The target is a DUF1659 domain-containing protein from Clostridium.

Target sequence: MAVEAISLGRTLILGTQVGYDQKGKAIIKKQRFNKIKDNATDENLMSVGEAIGTLLAGELSEVQKEERHALIQG

Starting antibody Fv, numbered sequentially along each chain: VH: EVQLVESGGGVVQPGRSLRLSCAASGFTFSSVNMHWVRQAPGKGLEWVAVIDSKGDNKYYADSVKGRFTISRDNSKSTLYLQMNNLRAEDTAVYYCARFGRLGPDDSGRPILGFQYWGQGTLVTVSS VL: QSVLTQPPSVSAAPGQKVTISCSGSSSNIGLIEVSWYQQLPGTAPKLLIYDDDERPSGIPDRFSGSKSGTSATLGITGLQTGDEADYYCGTIDVSKKEEVFGGGTKLTVL

The predicted pose of the binder on its target:
């Protein structure tokens, strides 16, 4: 019973604060970037997020890495 | 529909100052980071500066740090570049520019490239 | 000296194909999508390719982009005299936190 995880790819997710709702809670806009080089390190991804945030995304509040895998039975 | 119109270029002597303006229309100016990009005559493109949508964070190329100040007035939909202590190497056409797909109505993720440019305004720094 | 390296010029006959290279590093092309710009004489640059290989609306499919490692390539097929222009690659350099451009390539259609 051999189960393998097959990578479906990586996504960089940038969260920027764009305002507050009626209850004063921060509104976070999330942007997804999925053309990430497969061998990028976590340090690379953080630097990418900071550069994109500087040039494009406004006030950066978080940088996330999302990895997805399919589980298959061979 | 997106329009960017630069003004304020001219001929100035080295060491003097000049202020450029960029009038924006056709999009929600206050929701978009704005950039200046310049091009010396017969030369390539050089990024100069960016200001975020609120005007709180500003970043500059090393070649202009300490001499240029980017600013914006969101109530007038206008971007500015204050250029102090001008040098001959600052001679260029100055463009205001923005990345694509940045508005609240745009679907998909932002384009990491300058989709919108003004026509440019020429600054000549000459004795 | 530009951060991204392009040949200063290329030329080809009408109807032919040409490619324009853009060489960068692991701090820019190796991590961030590449854009290409066309600049016709006397005009502002125009976005031609974004996200390495996507075309904005209105750009014909004879313009194409690709990327491998730290290098990007713009391809133009079916060359027309109206394609004579300067072409620039651009991307974000992560270490500088700036937009960086190639030095430009002048395309001549003979």
């Amino acid at each position: 019973m051999a189960v393998e995880a097959i990578s479906l790819g990586r996504t960089l997710i940038l969260g920027t604060q764009v305002g507050y709702d009626q209850k004063g809670k921060a509104i976070i806009k999330k942007q997804r970037f999925n053309k990430i080089k497969d061998n990028a390190t976590d340090e690379n991804l953080m630097s990418v997020g900071e550069a994109i945030g500087t040039l494009l995304a406004g006030e950066l509040s978080e940088v996330q890495k999302e990895e997805r895998h399919a589980l298959i039975q061979g | 529909e997106v329009q960017l119109v630069e003004s304020g270029g001219g001929v100035v002597q080295p060491g003097r100052s000049l202020r450029l303006s960029c009038a924006a229309s056709g999009f929600t100016f206050s929701s978009v980071n704005m950039h200046w990009v310049r091009q010396a005559p017969g030369k390539g493109l050089e990024w100069v500066a960016v200001i975020d949508s609120k005007g709180d964070n500003k970043y500059y190329a090393d070649s202009v740090k300490g001499r240029f100040t980017i600013s914006r007035d969101n109530s007038k939909s206008t971007l500015y570049l204050q250029m102090n202590n001008l040098r001959a190497e600052d001679t260029a056409v100055y463009y205001c520019a923005r990345f694509g797909r940045l508005g609240p109505d745009d679907s998909g993720r932002p384009i990491l490239g300058f989709q919108y440019w003004g026509q440019g305004t020429l600054v000549t720094v000459s004795s | 000296q530009s951060v991204l390296t392009q040949p200063p010029s290329v030329s080809a006959a009408p109807g032919q194909k040409v490619t324009i290279s853009c060489s960068g590093s692991s701090s820019n092309i190796g991590l961030i999508e590449v854009s290409w710009y066309q600049q016709l004489p006397g005009t502002a640059p125009k976005l031609l390719i974004y996200d390495d290989d996507e075309r904005p609306s209105g750009i014909p499919d004879r313009f194409s982009g690709s990327k491998s490692g730290t290098s990007a390539t713009l391809g133009i097929t079916g060359l027309q005299t109206g394609d004579e222009a300067d072409y620039y690659c651009g991307t974000i350099d992560v270490s500088k936190k700036e937009e960086v451009f190639g030095g430009g390539t002048k395309l001549t259609v003979l």

All structures and effects described here come from computation, and none has been measured in an experiment.

Q: Does heavy-chain R109D improve complementarity at the interface with the target?

A: No, predicted binding is about the same. The arginine in CDR-H3 lies against target R32 and F33, while the shorter aspartate reaches only R32. Reversing the charge beside a target arginine looks attractive, but no salt bridge appears. The starting design remains the template, the best design so far on which each mutant is built.

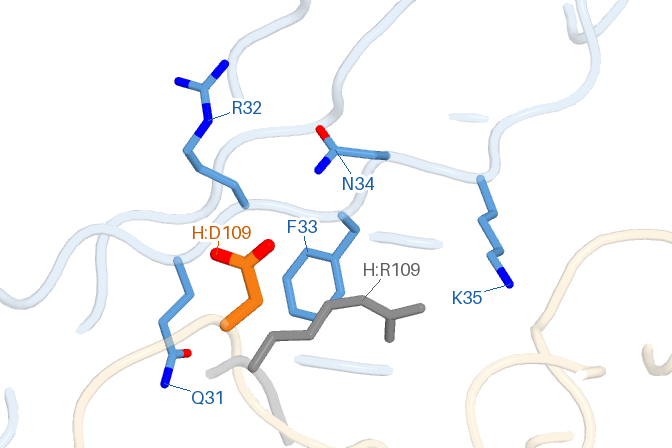
Heavy-chain R109D beside target R32 and F33, with the old side chain in gray, the new one in orange and target residues in blue. Each close-up shows one of several predicted models, with close polar atoms joined by dashes; a bond that most other predictions lack is treated as absent in the text.

Q: Does light-chain I92M favor binding or disfavor it?

A: The prediction disfavors it, so isoleucine stays. This CDR-L3 residue rests against L55 in a target helix, whereas methionine cannot be placed with confidence. A flexible chain may support that leucine less well than a stiffer, branched one.

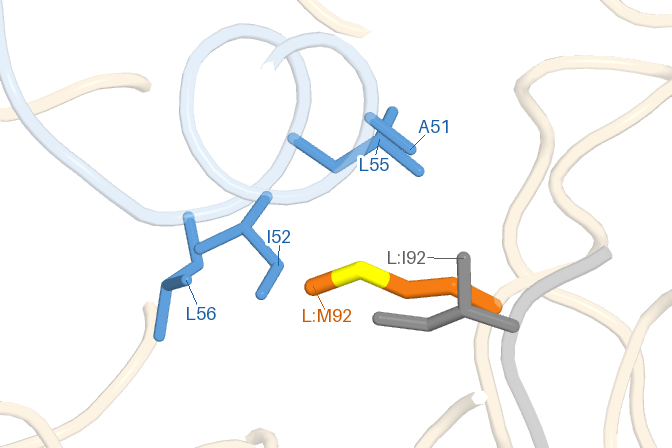
Light-chain I92M with target A51, I52, L55 and L56.

Q: What is the expected affinity change for heavy-chain P110F/light-chain E54D?

A: None to speak of. Phenylalanine keeps proline's contacts with target Q31 and L56 and adds a backbone hydrogen bond to Q31. Aspartate forms a salt bridge with target K35, which glutamate only grazed.

Other changes may offset these gains: heavy-chain F99 loses target L55, heavy-chain R109 loses target F33, and heavy-chain R101 comes near the like charge of target K29. Neither mutation is kept.

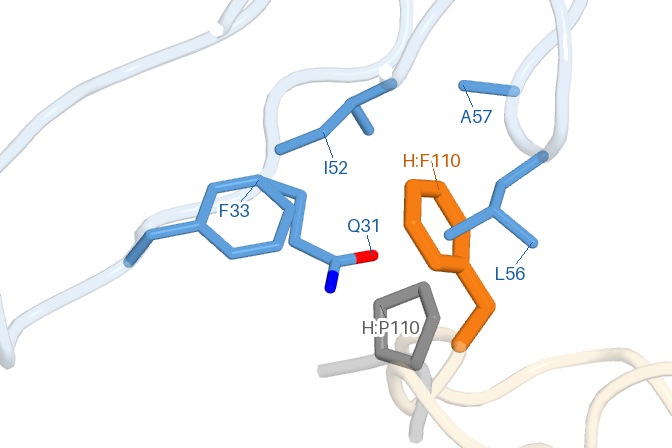
Heavy-chain P110F with target Q31, F33 and L56.

Q: Does light-chain D51S improve the fit to the target?

A: Yes, predicted binding improves. Both residues make a backbone hydrogen bond from CDR-L2 to target K35, so the local contact does not explain the gain. Elsewhere, heavy-chain R109 acquires a hydrogen bond to the backbone of target R32, suggesting that the antibody settles a little differently. D51S joins the template.

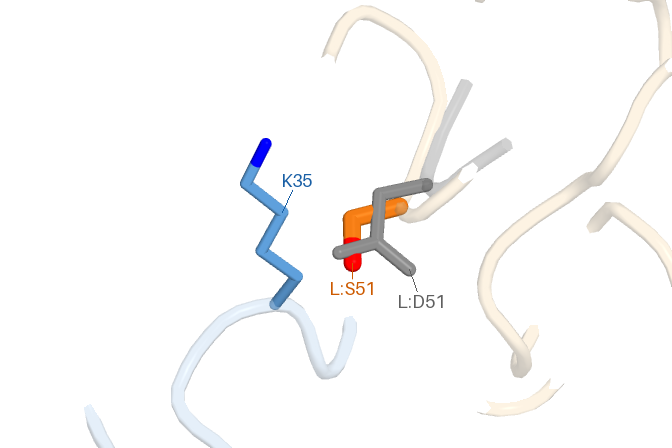
Light-chain D51S next to target K35.

Q: Does heavy-chain F99L favor binding or disfavor it?

A: Neither, it seems from the prediction. Phenylalanine in CDR-H3 touches target L55 and L56, but the smaller leucine finds no lasting contact. Heavy-chain H35 also loses its packing and hydrogen bond with target L55, while heavy-chain Y59 gains target A57. The contacts do not explain why the losses cost so little. The template keeps F99.

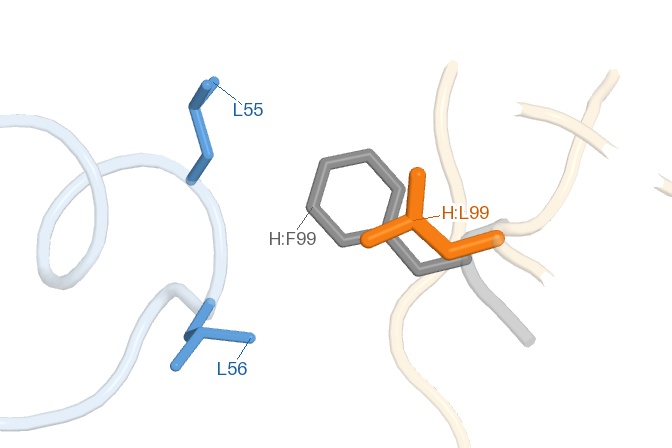
Heavy-chain F99L with target L55 and L56.

Q: What is the expected affinity change for heavy-chain F99Y/light-chain E54D?

A: Essentially none. Tyrosine holds on to target L56 but gives up L55. Aspartate again turns a glancing contact with target K35 into a salt bridge, and light-chain S51 now leans on that lysine too. An exposed salt bridge competes with water and may be worth little, though the two mutations cannot be judged separately. Both are dropped.

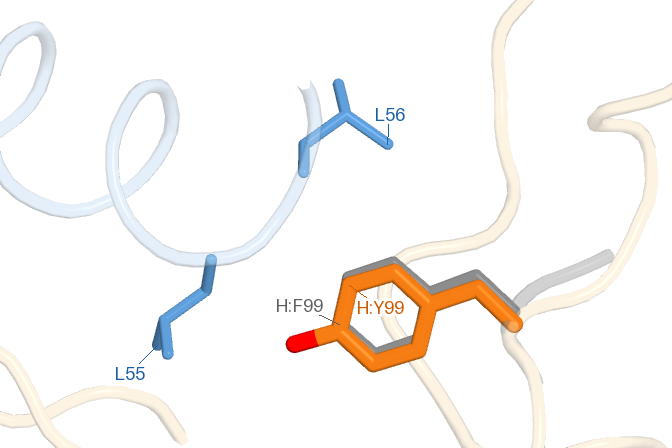
Heavy-chain F99Y with target L55 and L56.

Q: Does heavy-chain R101Y improve complementarity with the target?

A: Yes, modelled binding improves. Neither side chain makes a persistent target contact from this CDR-H3 position, so the effect is probably indirect. Heavy-chain V50, N57 and Y59 close in on target A57, although heavy-chain L102 loses target L56 and light-chain K97 loses its salt bridge to target E50.

Removing a positive charge that approaches target K29 in some earlier mutants may also help. R101Y is carried forward.

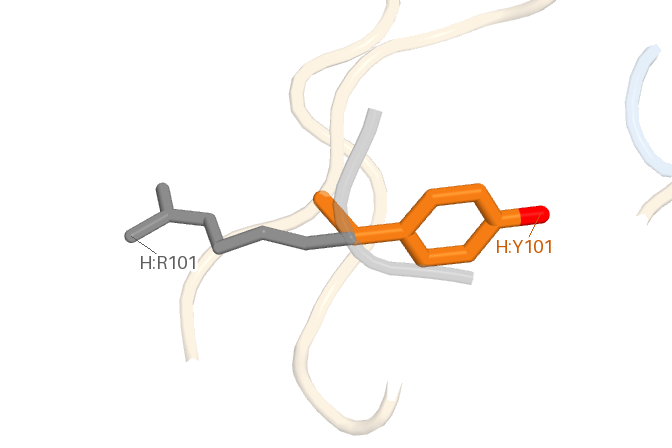
Heavy-chain R101Y, with no target residue near enough to be drawn.

Q: Does light-chain I32M help binding or hinder it?

A: Neither, as far as the prediction can tell. Isoleucine in CDR-L1 touches target V48, and methionine reaches both V48 and I52. However, light-chain I92 loses target I52, so the mutation may simply pass a hydrophobic contact from one loop to another. The template is unchanged.

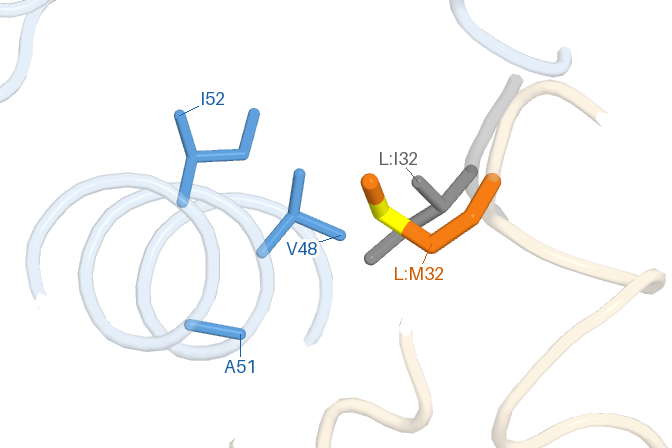
Light-chain I32M with target V48, A51 and I52.

Q: What is the expected affinity change for light-chain L31W/V94Y?

A: A large decrease. Tryptophan keeps leucine's contacts with target N44 and V48 and extends to K37 and A40. Tyrosine keeps valine's contacts with target S47 and V48 but loses A51, and heavy-chain N57 parts from target A57.

Two bulky rings may be too much for this helical surface, though either mutation could be mainly responsible. The template takes neither.

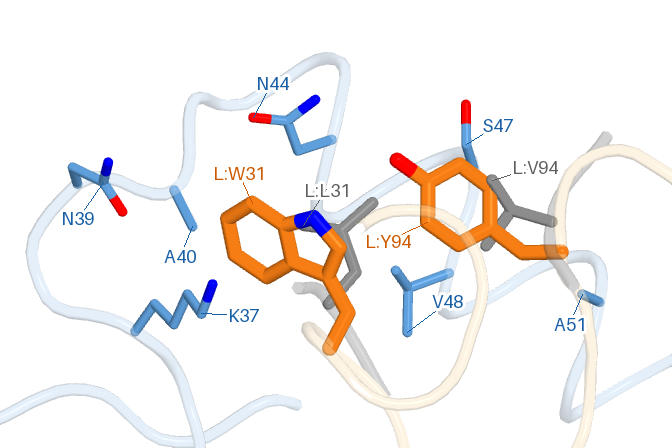
Light-chain L31W/V94Y with target K37, A40, N44, S47, V48 and A51.

Q: Does light-chain G30D improve complementarity at the interface?

A: No, computed binding hardly moves. Glycine in CDR-L1 only brushes target K37, whereas aspartate lies against it and forms a salt bridge. Light-chain L31 gains a backbone hydrogen bond to the same lysine, and light-chain E54 pairs with target K35.

Meanwhile, heavy-chain V50, N57 and Y59 all let go of target A57, so gains on one side may be paid for on the other. Glycine stays.

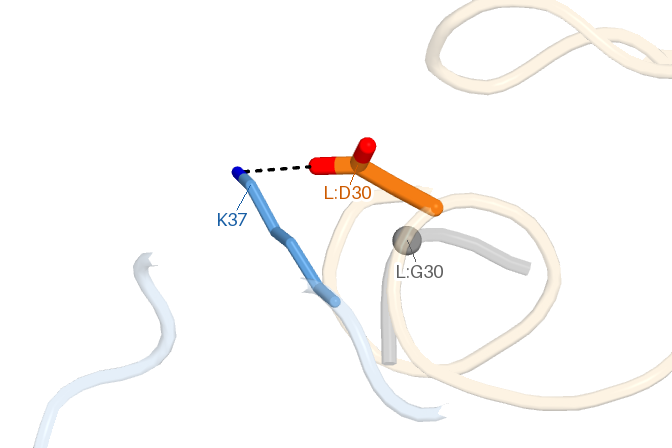
Light-chain G30D next to target K37.

Q: Does heavy-chain N33W favor binding or disfavor it?

A: It is predicted to disfavor binding. Asparagine in CDR-H1 hydrogen bonds to the backbone of target L56. Tryptophan preserves that bond and adds packing against target L56 and A57, but heavy-chain H35 no longer rests on target L55, and light-chain I92 loses target A51 and I52. The large ring probably makes room for itself at the expense of packing along the helix. It is not kept.

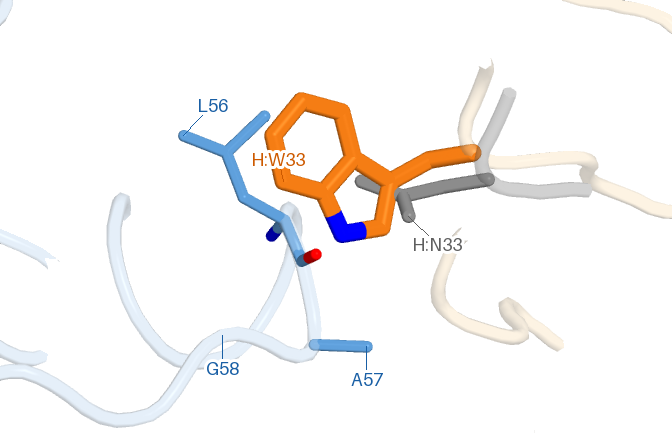
Heavy-chain N33W with target L56, A57 and G58.

Q: What is the expected affinity change for heavy-chain L102E/R109Q?

A: An increase. At position 102, neither leucine nor glutamate consistently touches the target. At 109, glutamine retains arginine's hydrogen bond to the backbone of target R32 and shifts its packing along the strand from F33 to Q31 and R32.

Both mutations make CDR-H3 more negative, which may suit a target strand carrying K29 and R32. Neither can be credited alone, and they enter the template together.

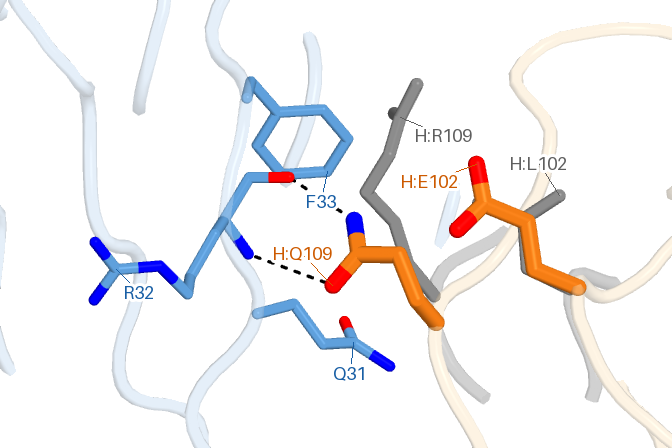
Heavy-chain L102E/R109Q with target Q31, R32 and F33.

Q: Does heavy-chain Y59R improve the fit to the target?

A: No, predicted binding worsens. Tyrosine in CDR-H2 spans target T54 and A57, while arginine touches only T54. Heavy-chain V50 and D52 also lose target A57, and new packing elsewhere on target F33, L55 and L56 apparently fails to compensate. The broad ring seems better suited than a flexible, charged chain to this junction of helix and loop, and Y59 stays.

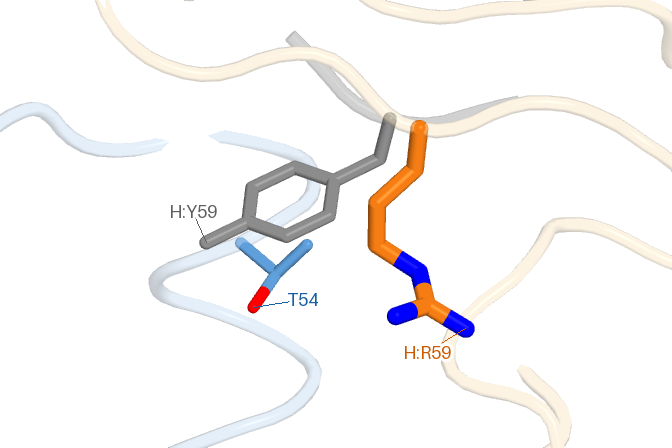
Heavy-chain Y59R beside target T54, with the old binder laid onto the new pose.

Q: Does heavy-chain Y59I favor binding or disfavor it?

A: The prediction strongly disfavors it. Like arginine, isoleucine keeps target T54 but misses A57. Heavy-chain H35 loses both its hydrogen bond and its packing with target L55, and heavy-chain P110 trades target L56 for F33. Hydrophobicity alone seems insufficient here, with both replacements pointing to tyrosine's reach and flat shape. The template stands.

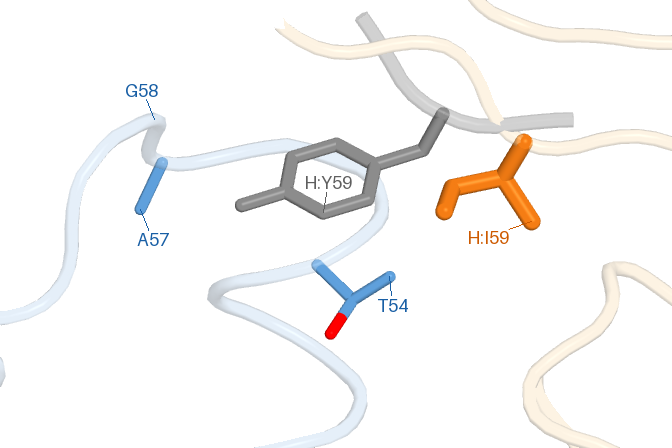
Heavy-chain Y59I with target T54, A57 and G58.

Q: What is the expected affinity change for heavy-chain D52M?

A: A steep drop. Aspartate in CDR-H2 sits against target A57, whereas methionine touches G58 instead. Heavy-chain V50 and Y59 lose target A57 as well, and heavy-chain V50 replaces H35 in packing against target L55. The longer side chain probably disturbs a close fit around this target loop, and aspartate is retained.

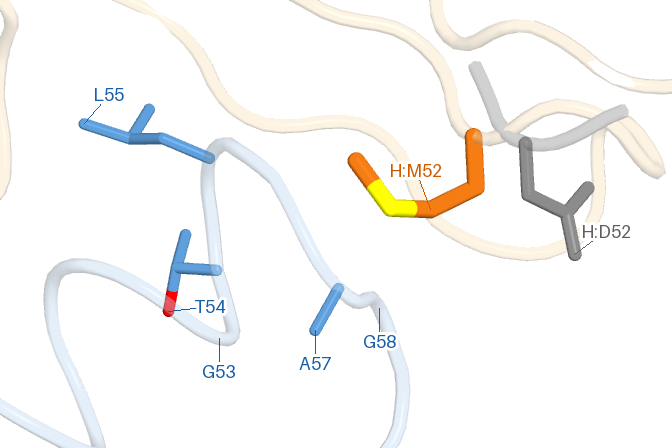
Heavy-chain D52M with target T54, L55, A57 and G58.

Q: Does light-chain I92V improve complementarity with the target?

A: No, modelled binding is essentially unchanged. Isoleucine touches target A51, I52 and L55, and valine, one carbon smaller, gives up only I52. Set beside the methionine result, this suggests that a compact, branched side chain against target L55 matters more than the extra reach. The template keeps isoleucine.

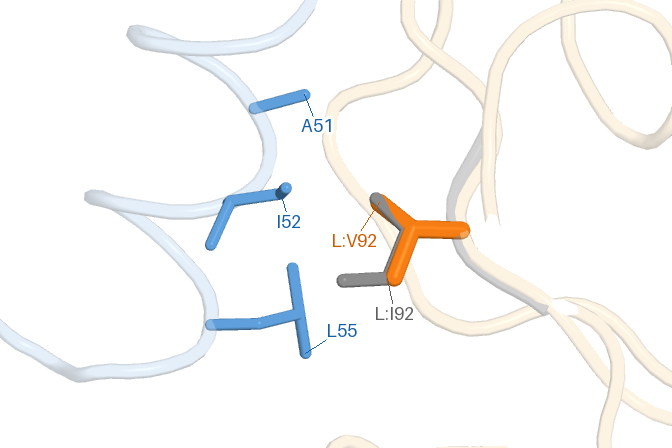
Light-chain I92V with target A51, I52 and L55.

Q: Does light-chain S51D/K97A help binding or hinder it?

A: It is predicted to hinder binding severely. In the current template, K97 in CDR-L3 again forms a salt bridge with target E50 and lies along A51 and T54. Alanine retains only the T54 contact. Position 51 keeps its backbone hydrogen bond to target K35, but heavy-chain H35 loses its bond to target L55.

Because S51D undoes an earlier gain, the missing lysine cannot be given all the blame. Both mutations are discarded.

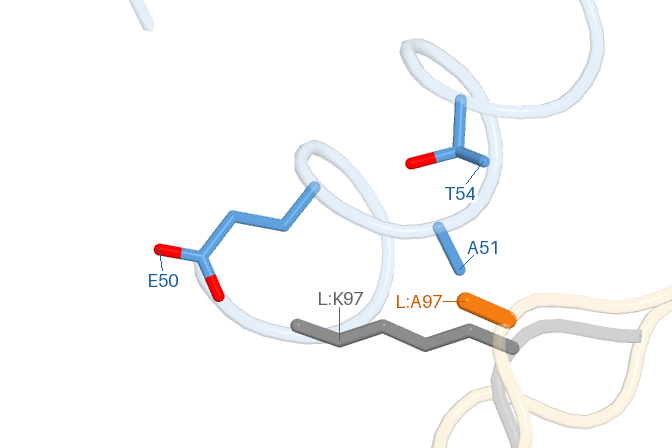
Light-chain K97A with target E50, A51 and T54.

Q: What is the expected affinity change for heavy-chain Q109F?

A: A large decrease. Glutamine touches target Q31 and R32 and hydrogen bonds to the R32 backbone, while phenylalanine keeps only the Q31 contact. Heavy-chain H35 also loses its hydrogen bond to target L55. Since arginine, aspartate and glutamine are all accommodated here, this part of the strand probably prefers a polar partner. Glutamine stays.

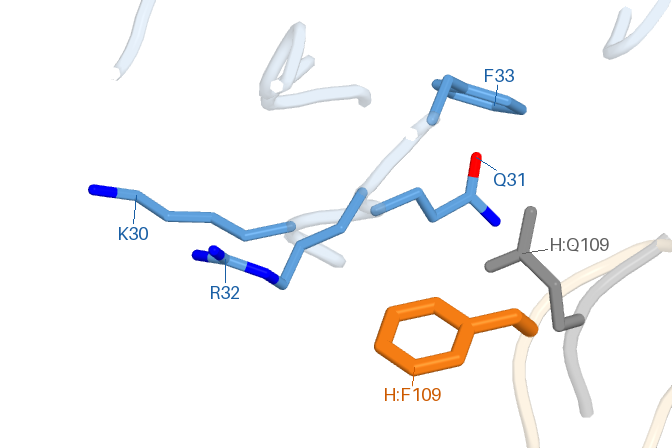
Heavy-chain Q109F with target K30, Q31, R32 and F33.

The best design overall carries light-chain D51S and heavy-chain R101Y/L102E/R109Q. It is predicted to bind far better than the starting antibody, with moderate confidence in the modelled interface.

Final sequence: VH: EVQLVESGGGVVQPGRSLRLSCAASGFTFSSVNMHWVRQAPGKGLEWVAVIDSKGDNKYYADSVKGRFTISRDNSKSTLYLQMNNLRAEDTAVYYCARFGYEGPDDSGQPILGFQYWGQGTLVTVSS VL: QSVLTQPPSVSAAPGQKVTISCSGSSSNIGLIEVSWYQQLPGTAPKLLIYSDDERPSGIPDRFSGSKSGTSATLGITGLQTGDEADYYCGTIDVSKKEEVFGGGTKLTVL

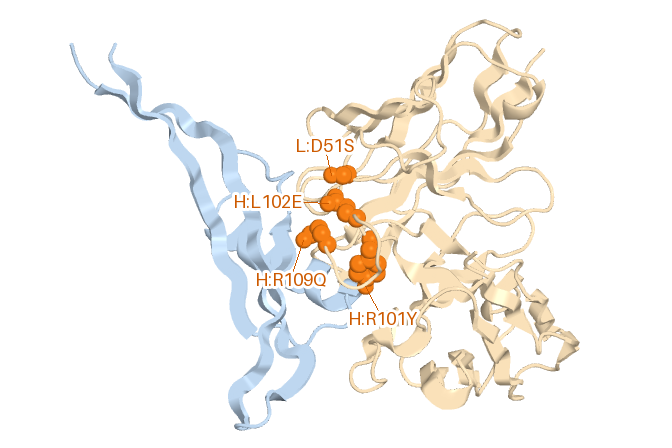
The final complex, with the target in pale blue, the binder in pale orange and the side chains that differ from the start as orange spheres.

What the predictions favor on this target begins with close hydrophobic packing along its helix. Light-chain L31, I32, I92 and V94 cover the stretch from target N44 to L55, with a branched isoleucine or valine preferred at 92. Heavy-chain W47, F99, P110 and L112 continue the cover over target I52, L55 and L56, although position 99 tolerates some change. Around target T54 and A57, the preferred arrangement is the aromatic heavy-chain Y59 beside the short V50 and D52.

Polar side chains complete the predicted fit. Heavy-chain N33, H35 and Q109 hydrogen bond to the target backbone at L56, L55 and R32 respectively, while light-chain D53 and K97 pair with target K35 and E50. Serine is favored over aspartate at light-chain 51, and a less positive CDR-H3 appears helpful, though not every charge change there pays off.

The predictions argue against putting large rings at light-chain 31 and 94 together, tryptophan at heavy-chain 33 or phenylalanine at heavy-chain 109. They also discourage lengthening heavy-chain D52 or removing the ring of heavy-chain Y59. Mutants with extra salt bridges to target K35 or K37 bring no net predicted gain, so a new contact is best judged together with whatever it displaces elsewhere.